# Mutating a minibinder against an excisionase family DNA-binding protein

The target is an excisionase family DNA-binding protein from Actinomycetes.

Target sequence: MTTYTAAIEVAKNDTLTTDQIDHIIDQLEDYHPSISTSPRGWLAARITLPGETLAQATKTAITLIEAAYGAPAITCEIMTETEADAREGWDTIPELISVSEAAELLGITRQAVTLRIQNHTLPATKIGNGWAIPRAALNLDN

Starting binder, 92 residues: MKKNKRRNEEMKKIFEFAGIPQIIYFSEKYLKALLEFYFVVEKFKKNKITYKDVKLFYEIYRNFVKYNQDARKVLFSLFKKAKKEYEKRKKQ

Folding the sequences together gives this model.
């Protein structure tokens, strides 16, 4: 199961009221929607949805957005989230933890964590008077 | 009655700062999340960010922003502009 981002424009260029916008968002609630108007004036939506294949995700996304707007889709751009992120070149946002949190997760003392930071065997960045450690650097398994 | 107009005005300011030319509508939950995120970015610009702010930033991203590509664009655009302003201040 893969996650897809789909942007779809429909054959409708009306100006929507706030209530109409809220209604469409509520209909698409499970798919993390955003709504806009394209430069040519077409109503548009972006959703995020799971799919076993691109083809299945495409059909599902079109069905959802056509039902929400009551109008046929005229464009569809869909890709995996991974491909969308790669195209944008966005940095990964790491989870950062404290020395105390790292000690708890590793089952060792805070002094032992600090020694690893000082010896350069655990990456960390200084924030104020303390250390911020990427959680992934602990190399914990599931 | 006028709460929605004030919220819409605040979102317009965020989109303008992020350099996004069109208005994008989100659920109320996402709008609140993006607004909180904007305030963390303002603290970063002033070099007043704390460890608590870093944790809040990650929780907003993990629970909301990462799930919509438009919201992620707002996040990264705000962050990119704040980084440029921070680096300009360092040169003085």

All structures and binding outcomes here come from computational prediction, and none has been measured.

## Helices 3 and 4 and the loop between them

The predicted binding call for Y58F, R72K, K73R and F76S is essentially no change, so the starting design remains the parent, the best design so far. In binder helix 3, F58 keeps target P94 and E95 but loses I93. In helix 4, K72 preserves the salt bridge to target D85, while R73 gains one to E88 but approaches the target's positive R46. S76 gives up target I93 and hydrogen-bonds to W90. These trades may cancel out.

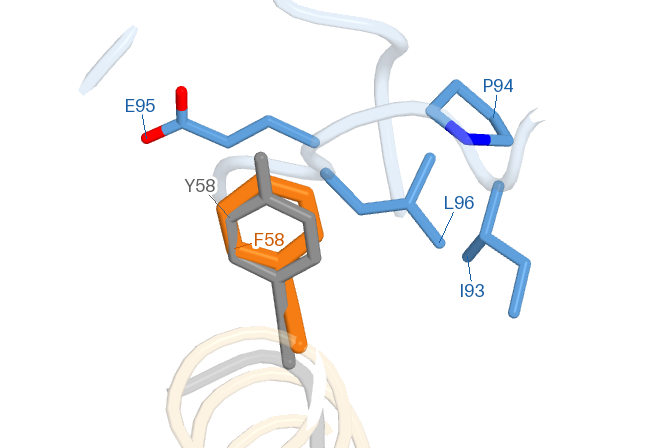
Y58F beside target I93, P94, E95 and L96, with the old side chain gray, the new one orange and target residues blue. Throughout, dashed lines are the polar contacts of just the one model drawn; the text follows the consensus of the predictions, so the two can differ.

If N68Q, Q69V, R72K and K73Y are applied to the parent, predicted binding drops sharply, leaving no reliable pose. In the parent, loop residue N68 hydrogen-bonds to target S34 and the H32 backbone, and Q69 to target D85. Valine cannot make that side-chain bond, and glutamine may be too long at 68. Tyrosine at 73 could also crowd target W90.

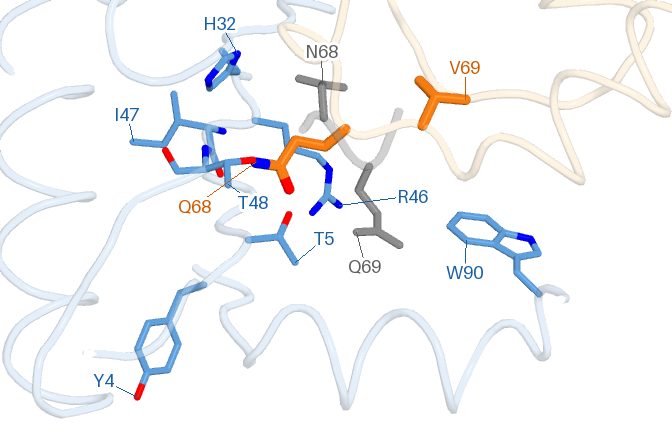
N68Q and Q69V laid onto the parent's pose, near target T5, H32, R46, T48 and W90.

F57D with Y58E versus the parent gives a large predicted advantage to the parent. Both original helix 3 rings lie against target I93, with Y58 also covering P94 and E95. The variant cannot be placed with confidence, but carboxylates are plausibly poor partners for a nonpolar patch bordered by an acid.

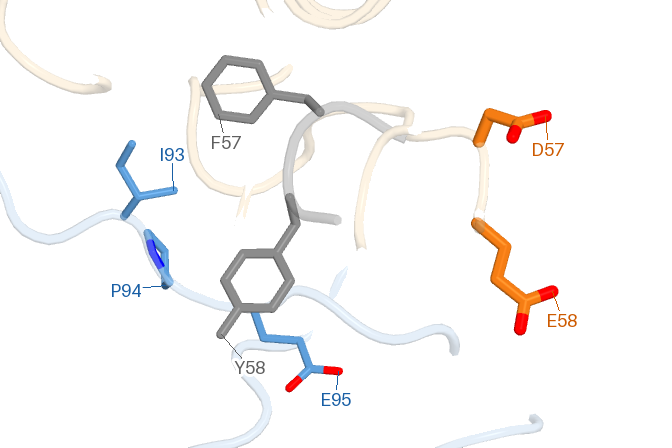
F57D and Y58E laid onto the parent's pose, beside target I93, P94 and E95.

Following F26I, Y30S, N68T and K73W, the complex shows severely impaired predicted binding and no dependable geometry. The parent holds target H32 and S34 through loop residues F26 and N68 and helix 2 residue Y30. Serine probably cannot reach H32 as tyrosine does, and tryptophan may not fit where binder K73 meets target W90. No single mutation can be blamed.

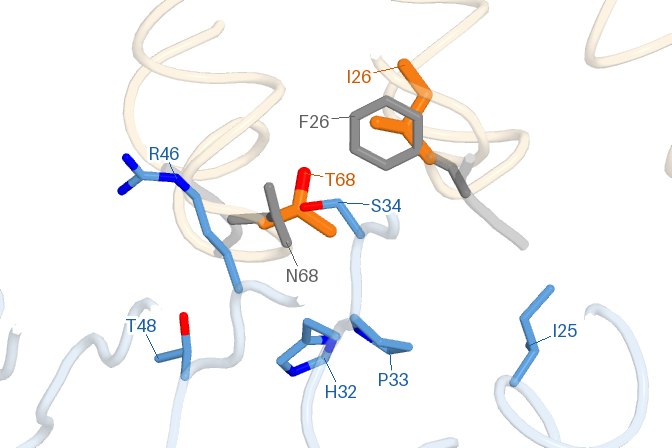
N68T and F26I near target I25, H32, P33 and S34.

With Y58K, Y61E, Y67L and Q69F, the binder is predicted to bind more weakly than the parent. K58 leaves the target's I93 patch for a salt bridge with E101, while binder Y51 loses its hydrogen bonds. E61 still touches target I93 but brings negative charge near E95. L67 loses target H32 and the backbone bond to T48, and F69 trades the bond to target D85 for more packing. The new contacts apparently do not repay the losses.

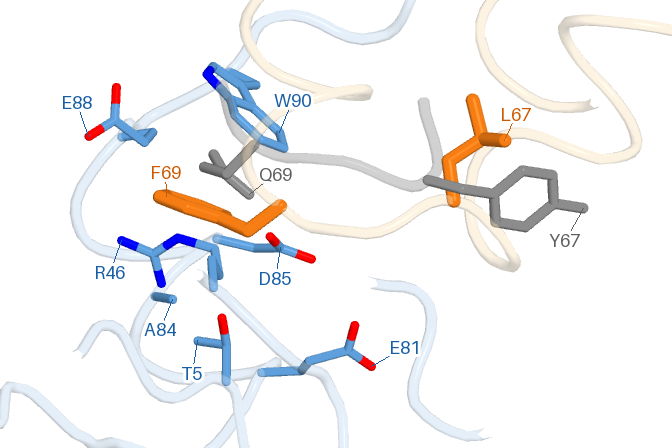
Q69F and Y67L near target R46, E81, A84, D85, E88 and W90.

The computed call for Y51S, Y58F, K66M and K73N is a loss. In helix 3, Y51 rests on target I97 and S98 and hydrogen-bonds to E101 and the S98 backbone, whereas the short serine holds no lasting contact. F58 slides to target L96, and binder K55 loses its salt bridge. N73 leaves target W90, and loop position 66 remains peripheral. A loosened helix 3 is one likely contributor.

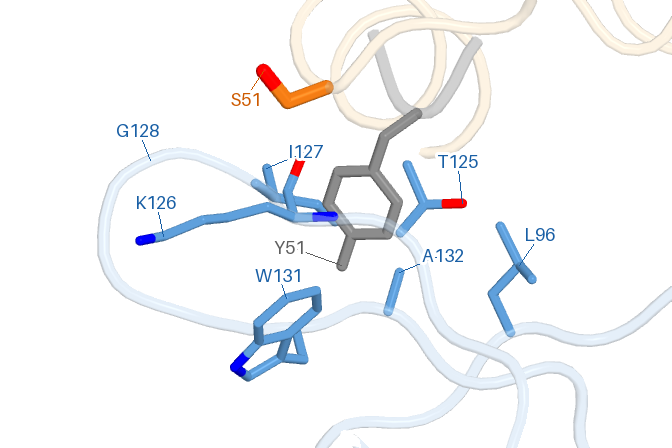
Y51S with target L96, T125, I127, W131 and A132.

## The loops around target H32 to T37, and the neighboring helices

If I24R, Y25A, F26V and F57L go into the parent, predicted binding stays about flat. In the binder loop, A25 loses target I21 but keeps the backbone hydrogen bond to I35, and V26 still meets target S34. Formerly marginal position 24 now pairs its backbone with target I35, as binder Q22 does with T37. L57 loses target I93. Backbone pairing needs no aromatic ring, which may explain this loop's tolerance.

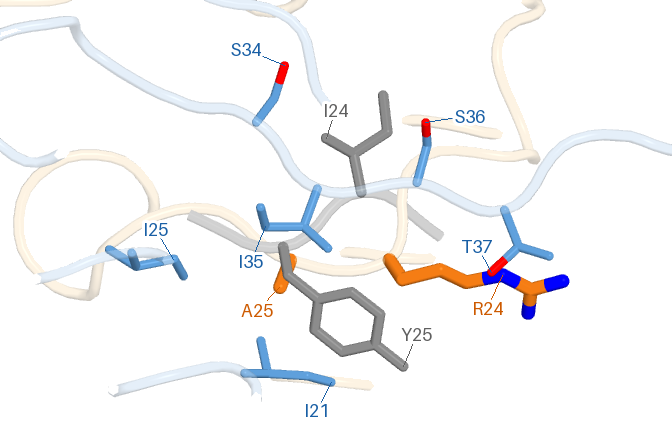
Y25A and I24R beside target I21, S34, I35, S36 and T37.

Y25M, Y58K, K73W and F76Y versus the parent comes out heavily in the parent's favor in the prediction, with no trustworthy pose for the variant. Since alanine was tolerated at 25, losing that ring is an unlikely sole cause. Other suspects are the charge replacing Y58 on target I93 and the extra bulk at 73 and 76, which both face target W90 in the parent.

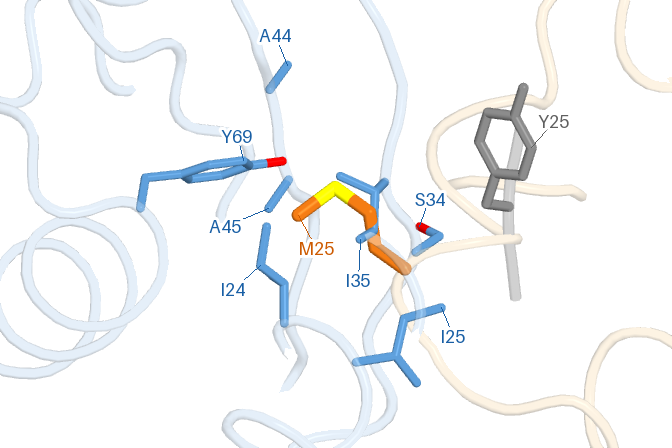
Y25M laid onto the parent's pose, near target I25, S34 and I35.

Following I24V, Y51F, N68S and Q69L, modelled binding is roughly unchanged. F51 loses its hydrogen bonds but keeps target I97 and S98 and adds A132. S68 gives up the bonds to target H32 and S34, and L69 the bond to D85. Packing may compensate, since V24 now settles on target S34 and L69 adds target A84. Binder R72 also gains a salt bridge to target E81.

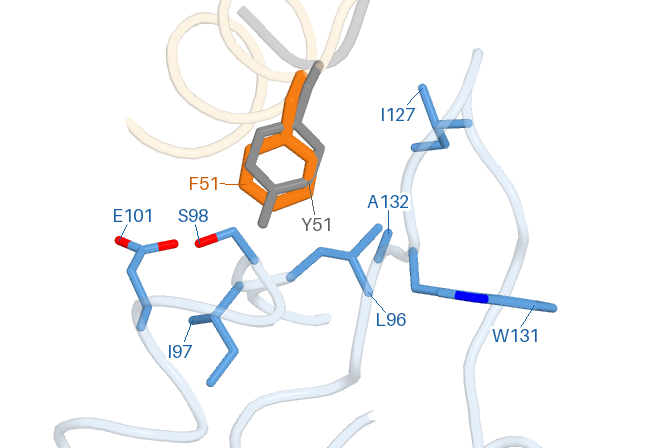
Y51F among target I97, S98, E101 and A132.

With K55R and Y67F, the binder is expected to bind about as strongly as the parent. R55 keeps the salt bridge to target E101, and F67 keeps both the packing against target H32 and the backbone bond to T48. The tyrosine hydroxyl at 67 therefore looks dispensable.

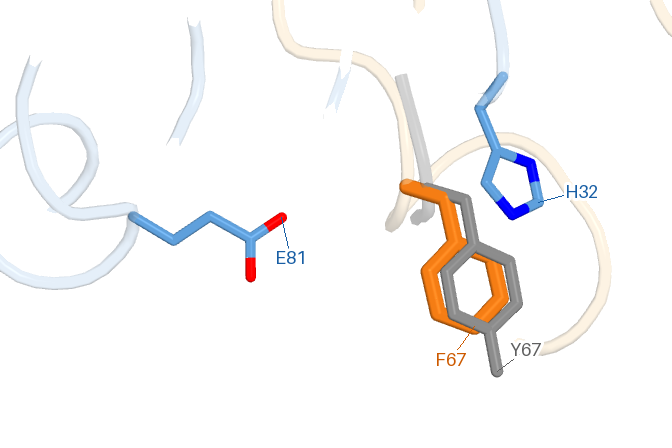
Y67F beside target H32 and E81.

For F26N, Y30H, Y58E and K73R, the predicted call is a loss. N26 lets go of target S34, and H30 loses tyrosine's packing and hydrogen bond to target H32. E58 abandons the nonpolar patch and sits near target E95, where repulsion is likely. R73 again reaches target E88, apparently without making up the difference.

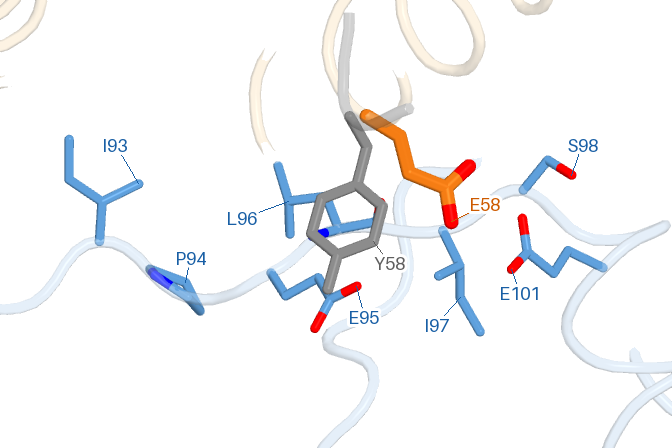
Y58E near target I93, P94, E95 and E101.

If S27A, Y30R, Y67E and L75Y are applied, predicted binding falls steeply and no credible pose emerges. Loop residue S27 only grazes the target in the parent, so the others seem likelier causes. The variant removes the tyrosine rings from target H32 and enlarges the helix 4 leucine that rests on target I93.

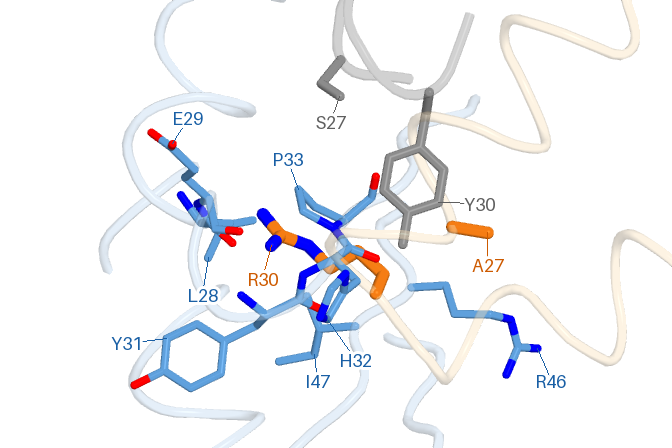
Y30R and S27A laid onto the parent's pose, near target E29, Y31, H32 and P33.

Y67H with K73R versus the parent gives the predicted advantage to the variant, which becomes the new parent. H67 preserves the ring contact with target H32 and the backbone bond to T48. R73 stays on target W90 and adds a salt bridge to E88 that lysine lacked. That bridge is a plausible source of the gain, although K73R also appeared in a tie and a loss with other partners, and neither mutation is tested alone.

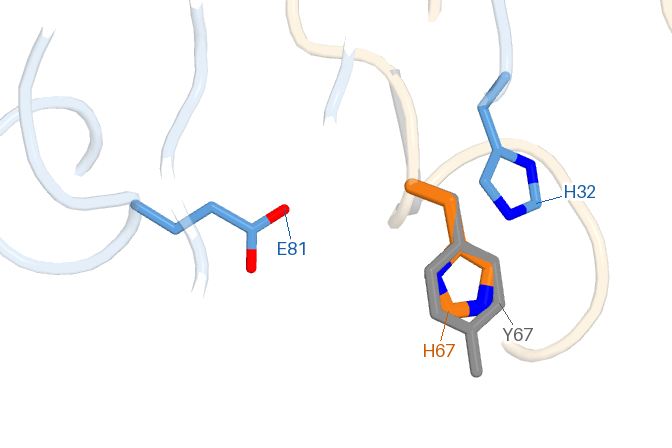
Y67H beside target H32 and E81.

## Helices 1 and 3, and the contacts around helix 4

Following N8H, P21K, F57L and R72K, the complex shows improved predicted binding, and all four mutations carry forward. In helix 1, H8 reaches target T18, where asparagine had no stable contact. Loop position 21 stays off the target, L57 gives up target I93, and K72 keeps arginine's contacts with target D85 and W90. The T18 contact may help, but the contacts do not fully explain the gain.

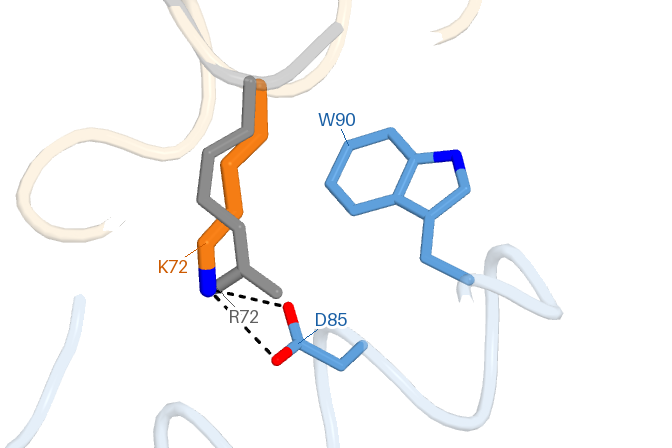
R72K beside target D85 and W90.

With D53M, K55E, R62M and N63Y, all in helix 3, the binder is predicted to bind more strongly than the parent and replaces it. The pose shifts, and previously unengaged positions join the interface: M53 meets target T121 and P123, M62 meets target W90, and Y63 covers target I93, P94 and L96. Binder L56 and L57 also reach target P123. Meanwhile, E55 loses the salt bridge to target E101, and binder Y51 loses its hydrogen bonds. A broader hydrophobic face seems to outweigh those polar contacts.

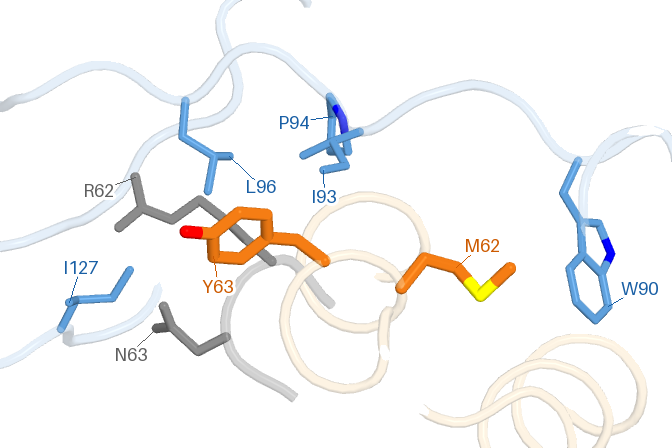
N63Y and R62M near target W90, I93, P94 and L96, with the old binder laid onto the new pose.

The computed call for L57Y with Q69L is a large loss, with no convincing placement on the target. In the parent, L57 sits against target P123, where tyrosine may be too big. Q69 lies against target T5, R46 and A84 and hydrogen-bonds to D85, a bond leucine cannot make. Both Q69L and a ring at 57 were tolerated before the shift, so their cost may depend on the pose.

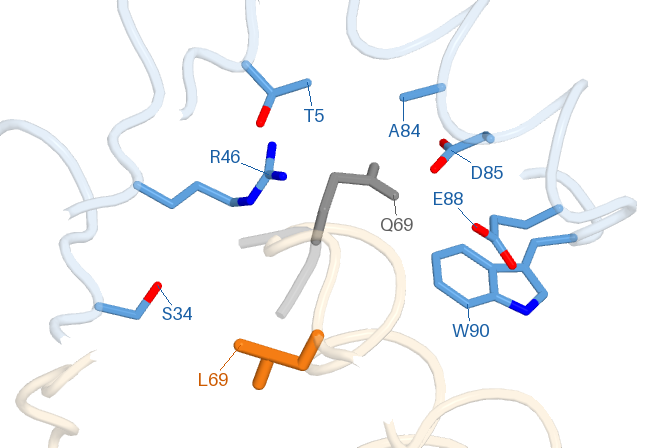
Q69L laid onto the parent's pose, among target T5, R46, A84 and D85.

If Y63H and N68F are applied, predicted binding goes far down. H63 keeps target L96 but loses I93 and P94. F68 lies against target H32 and P33, giving up asparagine's hydrogen bonds to H32 and S34. Binder Y30, L57 and F64 also lose packing, which suggests a disturbance across the interface.

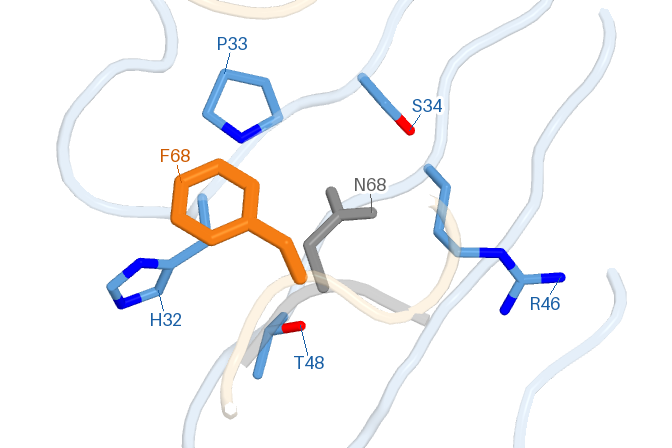
N68F beside target H32, P33 and S34.

F15L, L56G, E59L and F76S versus the parent ends with a predicted advantage to the variant, and these mutations are kept. In helix 3, L59 retains target P94 and adds P134, a sensible match of leucine to nonpolar proline rings. G56 surrenders packing on target P123, A136 and A137, while binder M53 gains target H120. Position 15 in helix 1 stays off the target, and 76 only brushes target W90 before and after. E59L is an attractive explanation, but it is not isolated.

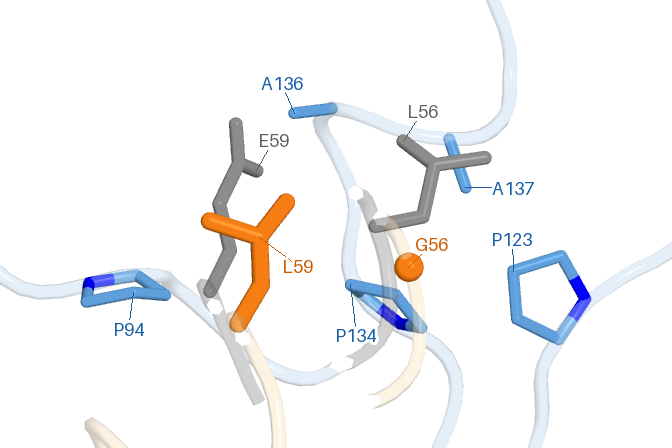
L56G and E59L near target P94, P123, P134, A136 and A137.

## The whole interface

That variant is the best overall, with far better predicted binding than the start. It carries N8H, F15L, P21K, D53M, K55E, L56G, F57L, E59L, R62M, N63Y, Y67H, R72K, K73R and F76S.

Final sequence: MKKNKRRHEEMKKILEFAGIKQIIYFSEKYLKALLEFYFVVEKFKKNKITYKMVEGLYLIYMYFVKHNQDAKRVLSSLFKKAKKEYEKRKKQ

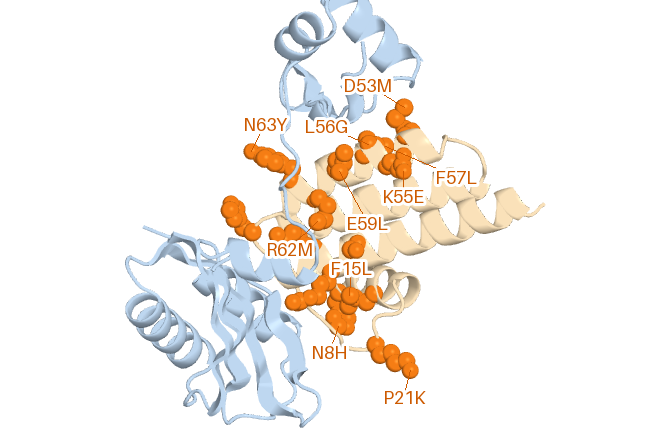
The final complex, with the target pale blue, the binder pale orange and side chains that differ from the start as orange spheres.

Around target H32 and S34, the predictions favor rings and well-placed hydrogen bonds. Binder Y30 is worth keeping, since every variant replacing it fares worse. Position 67 suits a ring, and its final histidine also bonds to target E81. N68 supplies compact polar contacts, with serine tolerated once. Binder D70, never mutated, bonds to target S34 and pairs with R46, while the loop around binder Y25 holds target I35 through its backbone and accepts smaller side chains.

On helix 4, the predictions favor glutamine at 69 and long cations at 72 and 73, which pair with target D85 and E88 while lying against W90. On helix 3, they favor a broad hydrophobic face: binder M53 and L57 at target P123, L59 and I60 at P134, M62 at W90, Y63 at L96 and F64 at I127.

Predicted losses accompany a charge at binder 58 in the starting pose, aromatics at 73, glutamine, threonine or phenylalanine at 68, and L57Y with Q69L in the shifted pose. Each of these comes from combined mutations, so treat them as choices to avoid first, with their individual costs still unknown.